A binder for this site on a Bacteroidota HxlR family transcriptional regulator has to satisfy two kinds of chemistry at once. The surface mixes aromatic and aliphatic side chains, which prefer to be shielded from water, with lysines and other polar groups that need either water or a well-placed partner. Covering the first kind without stranding the second is the problem facing this 94-residue minibinder.

Target sequence: MNYVIKPSFRSGCSVSTSLDLLGDKWSLLIIRDIFLHRNTFSQFLKESPEGIATNILTDRLKKLRAFGVIDFIQKSADKKIKSFYLTQKGIDLYPVLYGFHNWSIKHVDYEKHEVVENTLKANEGKSDTEIIQSAQEEYMNYRKDEFGF

Starting binder sequence: PPPLSSEEAFDRIMSAGFDFLEEVEELRRRRRRGPRGVGERELAAEYAEAAELLRERRSARSAELLMDLMATLRRNAPEAFERLARRVRELLRQ

All structures and binding effects described here are calculated, and only experiments could confirm them.

In the starting model, the binder's first helix makes most of the contacts. Its Phe18 lies among target Phe41, Leu61, Lys62, Phe72, Lys82 and Phe84, while its Asp11 hydrogen-bonds to target Thr40 and Ser42. Each trial is built on, and compared with, the best design so far, called the incumbent.

## Trial 1: Glu25 and Val88

E25D + V88A is predicted to stabilize the complex. Binder Glu25, on the first helix, forms a salt bridge with target Lys62, and the shorter aspartate keeps it despite lying near the like charge of target Asp59. Position 88, on the fourth helix, has no lasting contact with the target as either valine or alanine. Elsewhere, binder Arg12 comes to rest against target Lys80.

A shorter side chain has less flexibility to give up on forming a salt bridge, which may help, but the two substitutions cannot be credited separately. Both are carried forward.

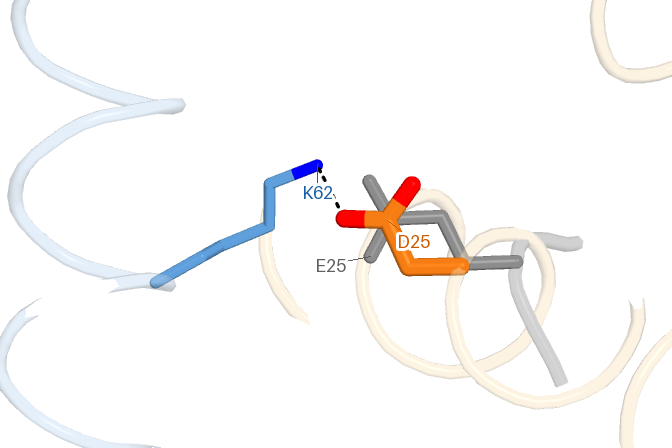
E25D beside target Lys62, with the old side chain in gray, the new one in orange and the target in blue. Only one of the repeated predictions is pictured each time, with dashes for its possible hydrogen bonds; the description keeps to bonds found in a majority of the models.

## Trial 2: Asp11

D11N brings a predicted loss. In the incumbent, binder Asp11 hydrogen-bonds to both the side chain and the backbone of target Ser42 and touches Ile81. With asparagine, the calculation finds no reliable binding arrangement.

The two residues are nearly the same size, but asparagine is neutral and replaces an accepting oxygen with a donating NH2 group. The likely lesson is that this spot needs a charged hydrogen-bond acceptor. Asp11 stays.

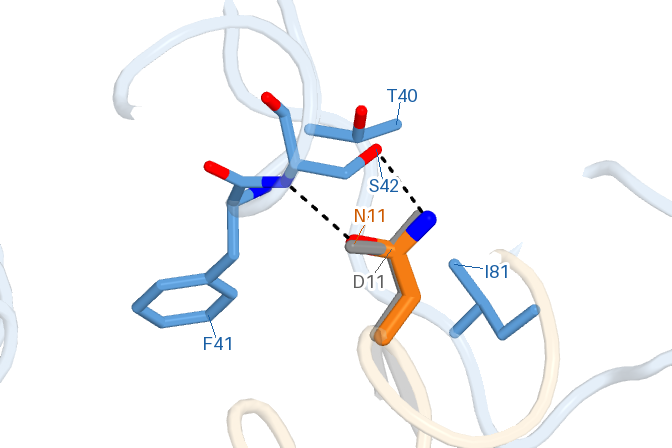
D11N with target Thr40, Phe41, Ser42 and Ile81.

## Trial 3: Met14 and Phe18

The calculation strongly disfavors M14L + F18E. Binder Met14 leans on target Phe41, and one helical turn later Phe18 reaches Phe41, Leu61, Phe72 and Phe84, along with Lys62, Arg65 and Lys82. The variant cannot be placed on the target with any certainty.

Glutamate might seem to suit the basic residues, but it would also put a charge against nonpolar rings, at a high cost in lost hydration. That is the more plausible cause, although the branched leucine could contribute. Neither substitution is kept.

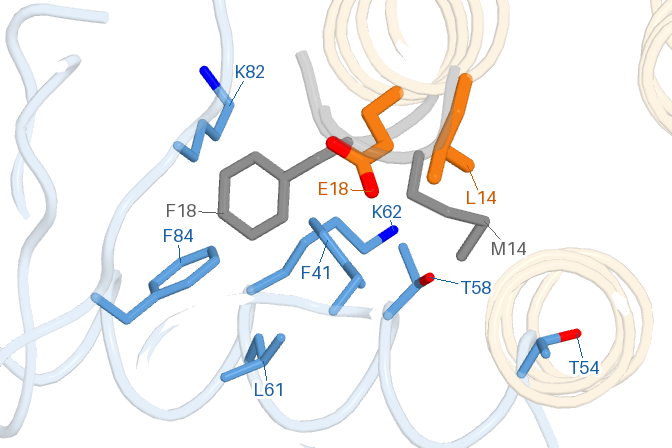
M14L + F18E laid onto the earlier design's pose, with target residues including Phe41, Leu61, Lys62 and Phe84.

## Trial 4: Arg41 and Arg61

With R41E + R61E, the binder is predicted to bind more weakly. Its Arg41, on the second helix, makes a backbone-mediated hydrogen bond with target Asn55 that disappears in the variant. Position 61, on the third helix, has no persistent target contact before or after. Binder Thr72 gains a contact with Asn55.

Extra negative charge is evidently no automatic benefit against a lysine-rich site. The lost hydrogen bond may matter, as may altered charge interactions within the binder. Both arginines remain.

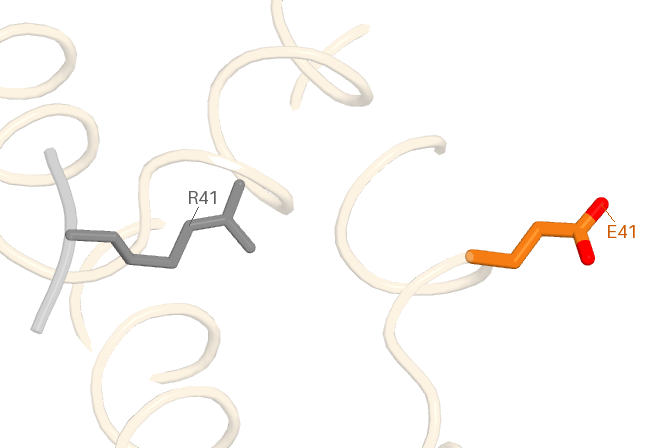
R41E, with the old binder laid onto the new pose and no target residue close enough to be drawn.

## Trial 5: Leu21

L21E produces a large predicted loss. Binder Leu21, on the first helix, lies against target Lys62, and replacing it leaves no dependable model of the complex.

A lysine has a hydrocarbon stem as well as a charged tip, and leucine can cover that stem. Binder Asp25 already pairs with the tip, so another acid one turn away may add repulsion while removing nonpolar cover. Leucine is retained.

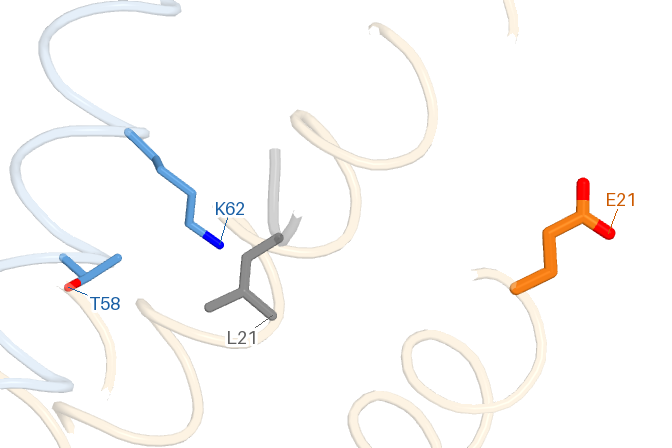
L21E laid onto the earlier design's pose, near target Thr58 and Lys62.

## Trial 6: Ser15 and Glu22

S15I + E22F is predicted to destabilize the complex severely. Binder Ser15 hydrogen-bonds to the backbone of target Lys82, while binder Glu22 touches target Lys62 and forms a salt bridge with Arg65. No trustworthy pose emerges for the variant.

Both substitutions exchange a polar group for a bulkier hydrocarbon. Isoleucine cannot replace the serine's hydrogen bond, nor phenylalanine the salt bridge, so either could be responsible. The incumbent stands.

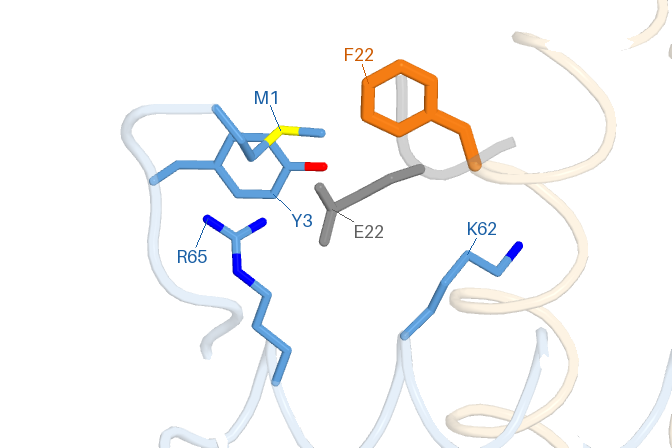
E22F laid onto the earlier design's pose, with target Met1, Tyr3, Lys62 and Arg65.

## Trial 7: Phe10 and Ser62

F10L + S62D gives a large predicted gain. Binder Phe10 touches target Phe41, Ser42 and Leu45, whereas the smaller leucine touches only Ser42. On the binder's third helix, Ser62 has no regular partner, but Asp62 forms a salt bridge with target Lys46.

The binder also shifts on the target. Its Asp11 gains contact with target Thr40 and a hydrogen bond to the Phe41 backbone, and its Arg12 pairs with target Asp78. In exchange, binder Phe18 loses target Phe72, and binder Leu21 leaves target Lys62. Removing the ring may let the helix settle differently while the new salt bridge secures the third helix, but neither effect is isolated. Both substitutions enter the incumbent.

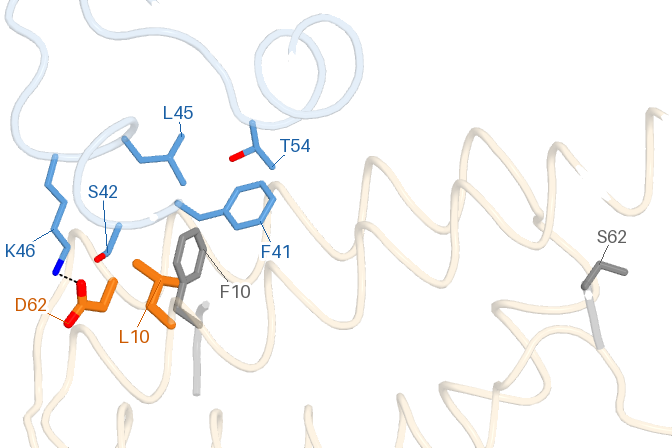
F10L + S62D with target Phe41, Ser42, Leu45, Lys46 and Thr54.

## Trial 8: Ser15 and Glu46

S15N + E46D is predicted to bind much more weakly. Binder Asn15 keeps the hydrogen bond to the target Lys82 backbone, adds one to the Lys80 backbone, and presses against Lys80 and Ile81. On the second helix, binder Asp46 preserves the salt bridge to target Lys80 but loses the close packing that glutamate provides.

Binder Phe18, Asp68 and Leu69 gain contacts around target Thr54 and Thr58. However, binder Asp11 loses its hydrogen bond to target Thr40, and binder Glu8 leaves target Ile81. The new contacts may come at the price of displacing better ones. The pair is dropped.

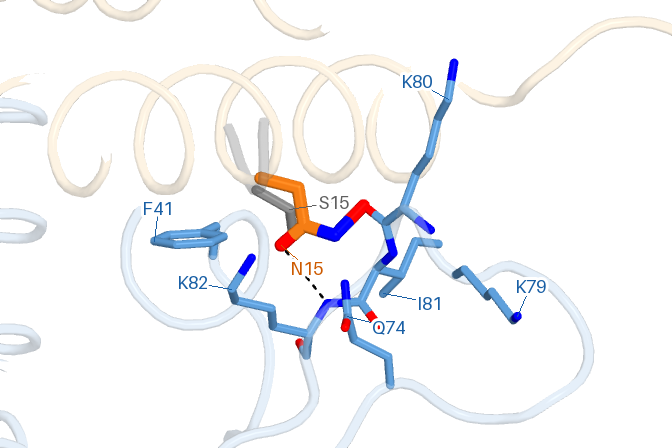
S15N with target Phe41, Gln74 and Lys79 through Lys82.

## Trial 9: Phe18 and Asp68

A large predicted loss follows F18N + D68S. Binder Phe18 now contacts target Phe41, Leu61, Lys62, Lys82 and Phe84, while binder Asp68, on the third helix, only grazes target Thr54. The variant's position on the target is uncertain.

Asparagine is uncharged, but it is too small and polar to stand in for a phenyl ring. Given how little Asp68 touches, losing the ring is the likelier explanation, though this remains an inference. Neither change is adopted.

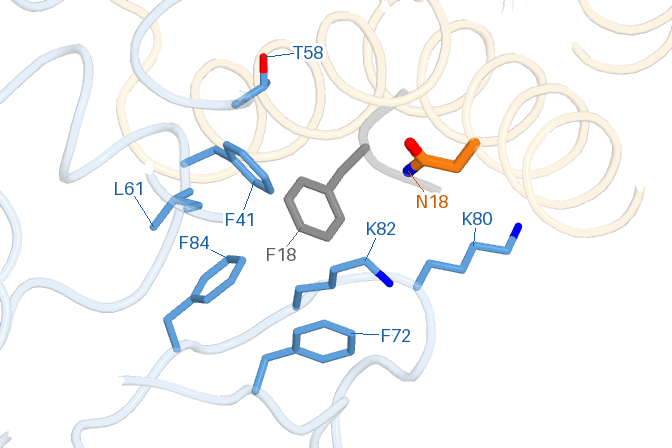
F18N laid onto the earlier design's pose, with target residues including Phe41, Leu61, Phe72 and Phe84.

## Trial 10: Phe18 and Glu46

F18D + E46Y is heavily disfavored by the calculation, which again yields no convincing pose. Aspartate puts a short, charged group where binder Phe18 meets the target's hydrophobic cluster. Tyrosine removes the charge with which binder Glu46 pairs with target Lys80.

Either could be costly. Glutamate, asparagine and aspartate at position 18 all accompany large predicted losses, which suggests a need for nonpolar bulk, although each comes with a second substitution. The incumbent is unchanged.

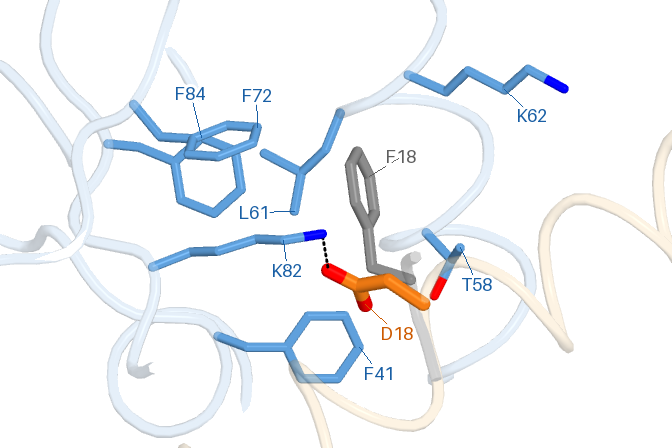
F18D with target residues including Phe41, Leu61, Lys62, Lys82 and Phe84.

## Trial 11: Glu22 and Arg75

E22K + R75N is predicted to destabilize the complex. In this incumbent, binder Glu22 makes only marginal contact with target Lys62 and Arg65, and a lysine there brings a positive charge close to Arg65. Binder Arg75, on the third helix, brushes target Asn55, a contact that asparagine does not maintain.

Charges act over a distance, so even a loosely engaged glutamate may be useful, and reversing it plausibly causes repulsion. Position 75 may share the responsibility. Both substitutions are set aside.

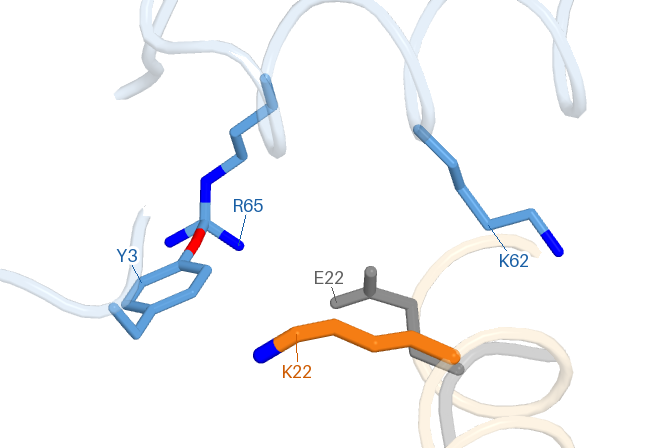
E22K near target Tyr3, Lys62 and Arg65.

## Trial 12: Ser15

S15N on its own gives a large predicted loss. Binder Ser15 touches target Lys82 and hydrogen-bonds to its backbone, while asparagine instead bonds to Gln74 and Lys82 and rests on Lys80. Binder Leu10, Phe18 and Leu65 pick up contacts with target Leu45, Thr58 and Thr54, respectively.

As in trial 8, binder Asp11 loses target Thr40 and binder Glu8 loses target Ile81, so E46D is not needed to explain that earlier result. Together with the isoleucine variant, this suggests that position 15 has room for only a small side chain. Serine stays.

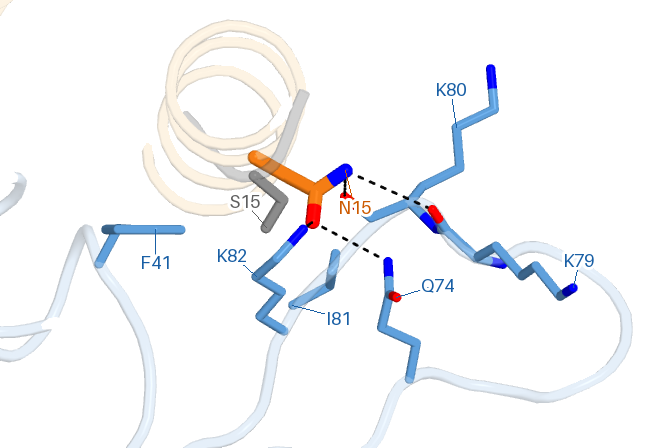
S15N with target Phe41, Gln74, Lys80, Ile81 and Lys82 among the residues drawn.

## Trial 13: Gly34

G34L is favored by the calculation. The position lies in a binder loop, and neither residue makes sustained contact with the target. Elsewhere, binder Asp68 settles against target Thr54 as binder Leu69 leaves it, and binder Asp11 loses its hydrogen bond to the target Phe41 backbone.

These contacts do not explain the gain. Leucine allows fewer backbone conformations than glycine and might steady the loop, but that is conjecture. G34L is carried forward.

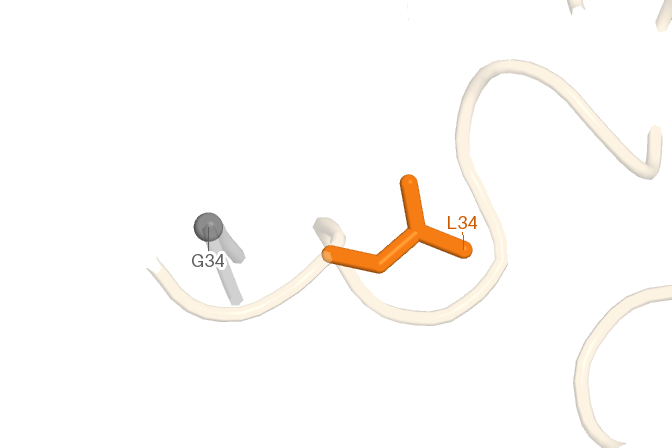
G34L, with the old binder laid onto the new pose and no target residue near enough to appear.

## Trial 14: Thr72

With T72W, the complex is predicted to be far less stable. Binder Thr72, on the third helix, touches target Asn55. Tryptophan keeps that contact and extends to target Thr58, but binder Asp11 loses its hydrogen bond to target Thr40.

A large ring against these small polar residues may nudge the binder out of position, costing more than the extra contact earns. Threonine is kept.

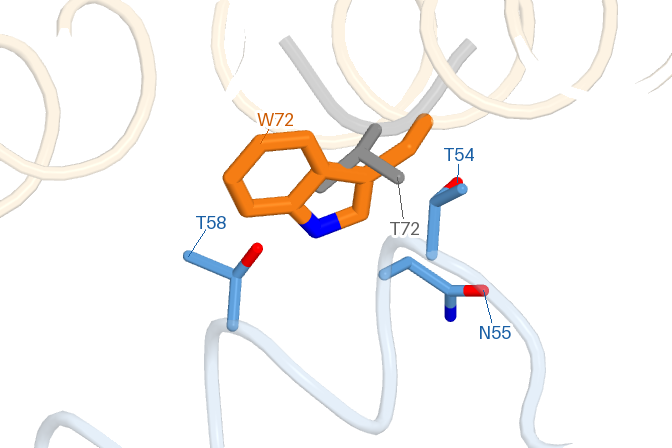
T72W beside target Thr54, Asn55 and Thr58.

## Trial 15: Ala80

The calculation assigns A80V a large loss. Neither residue at this position on the binder's fourth helix engages the target. Binder Leu69 gains a backbone-mediated hydrogen bond with target Thr54, while binder Asp11 again loses its bond to target Thr40.

Valine is bulkier and less suited to a helix than alanine, so it may disturb the binder's own fold and affect the interface indirectly. The substitution is discarded.

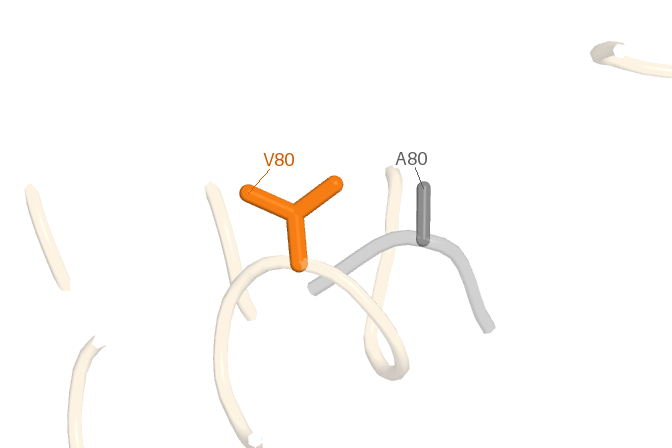
A80V, with no target residue close enough to be drawn.

## Trial 16: Ala9

A9L is predicted to weaken binding greatly. Position 9 is on the binder's first helix, but neither alanine nor leucine holds a contact with the target. Binder Asp11 even regains its hydrogen bond to the target Phe41 backbone.

The contacts leave this loss unexplained, though the larger side chain could crowd the binder's own structure. Ala9 remains.

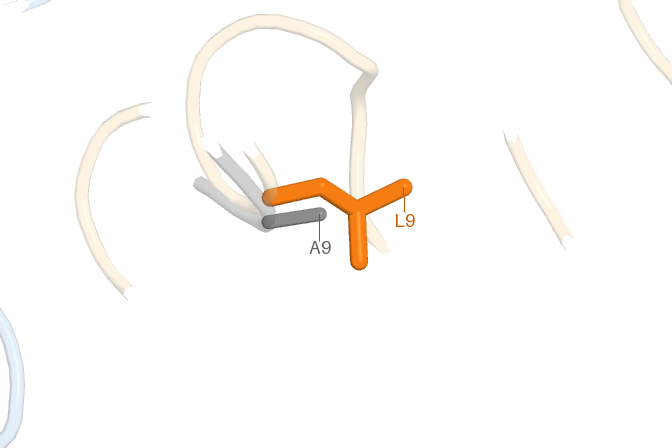
A9L, with no target residue within drawing distance.

## What the target wants

The best design is the incumbent from trial 13, carrying F10L + E25D + G34L + S62D + V88A. It is predicted to bind much more tightly than the starting design, with a confidently modelled interface.

Final binder sequence: PPPLSSEEALDRIMSAGFDFLEEVDELRRRRRRLPRGVGERELAAEYAEAAELLRERRSARDAELLMDLMATLRRNAPEAFERLARRARELLRQ

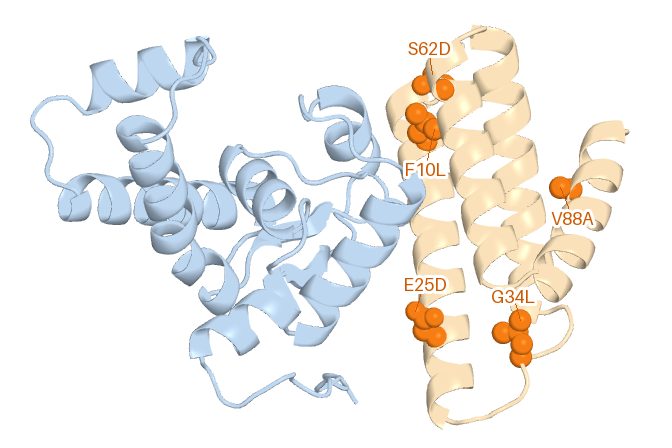
The whole final complex, with the target in pale blue, the binder in pale orange and the side chains that differ from the start as orange spheres.

The predictions favor a first helix that combines nonpolar cover with precisely sized polar groups. Binder Phe18 supplies a large hydrophobic side chain for target Phe41, Leu61 and Phe84, while binder Met14 covers target Phe41, Leu45 and Thr54. The clearest single-substitution evidence supports a carboxylate at binder position 11 for target Thr40 and Ser42, and a small serine at 15 for the target Lys82 backbone. Leucine is preferred to glutamate at 21, although it no longer contacts the target in the final model.

Around this center, the favored design matches individual charges. Binder Glu7 and Asp62 pair with target Lys46, Asp19 with target Lys82, Glu22 with target Arg65, Asp25 with target Lys62, and Glu46 with target Lys80. Binder Arg12 answers target Asp78. The smaller Leu10 is favored in combination with Asp62, and the loop's Leu34 helps for reasons the interface does not reveal.

The calculations argue against polar replacements for binder Phe18, neutralizing Asp11, a positive charge at 22 and indiscriminate addition of acids. They also disfavor the larger side chains tried at binder positions 9, 15, 72 and 80. Several of those variants add contacts while losing the bond between binder Asp11 and target Thr40, so a new contact is best judged together with what it displaces.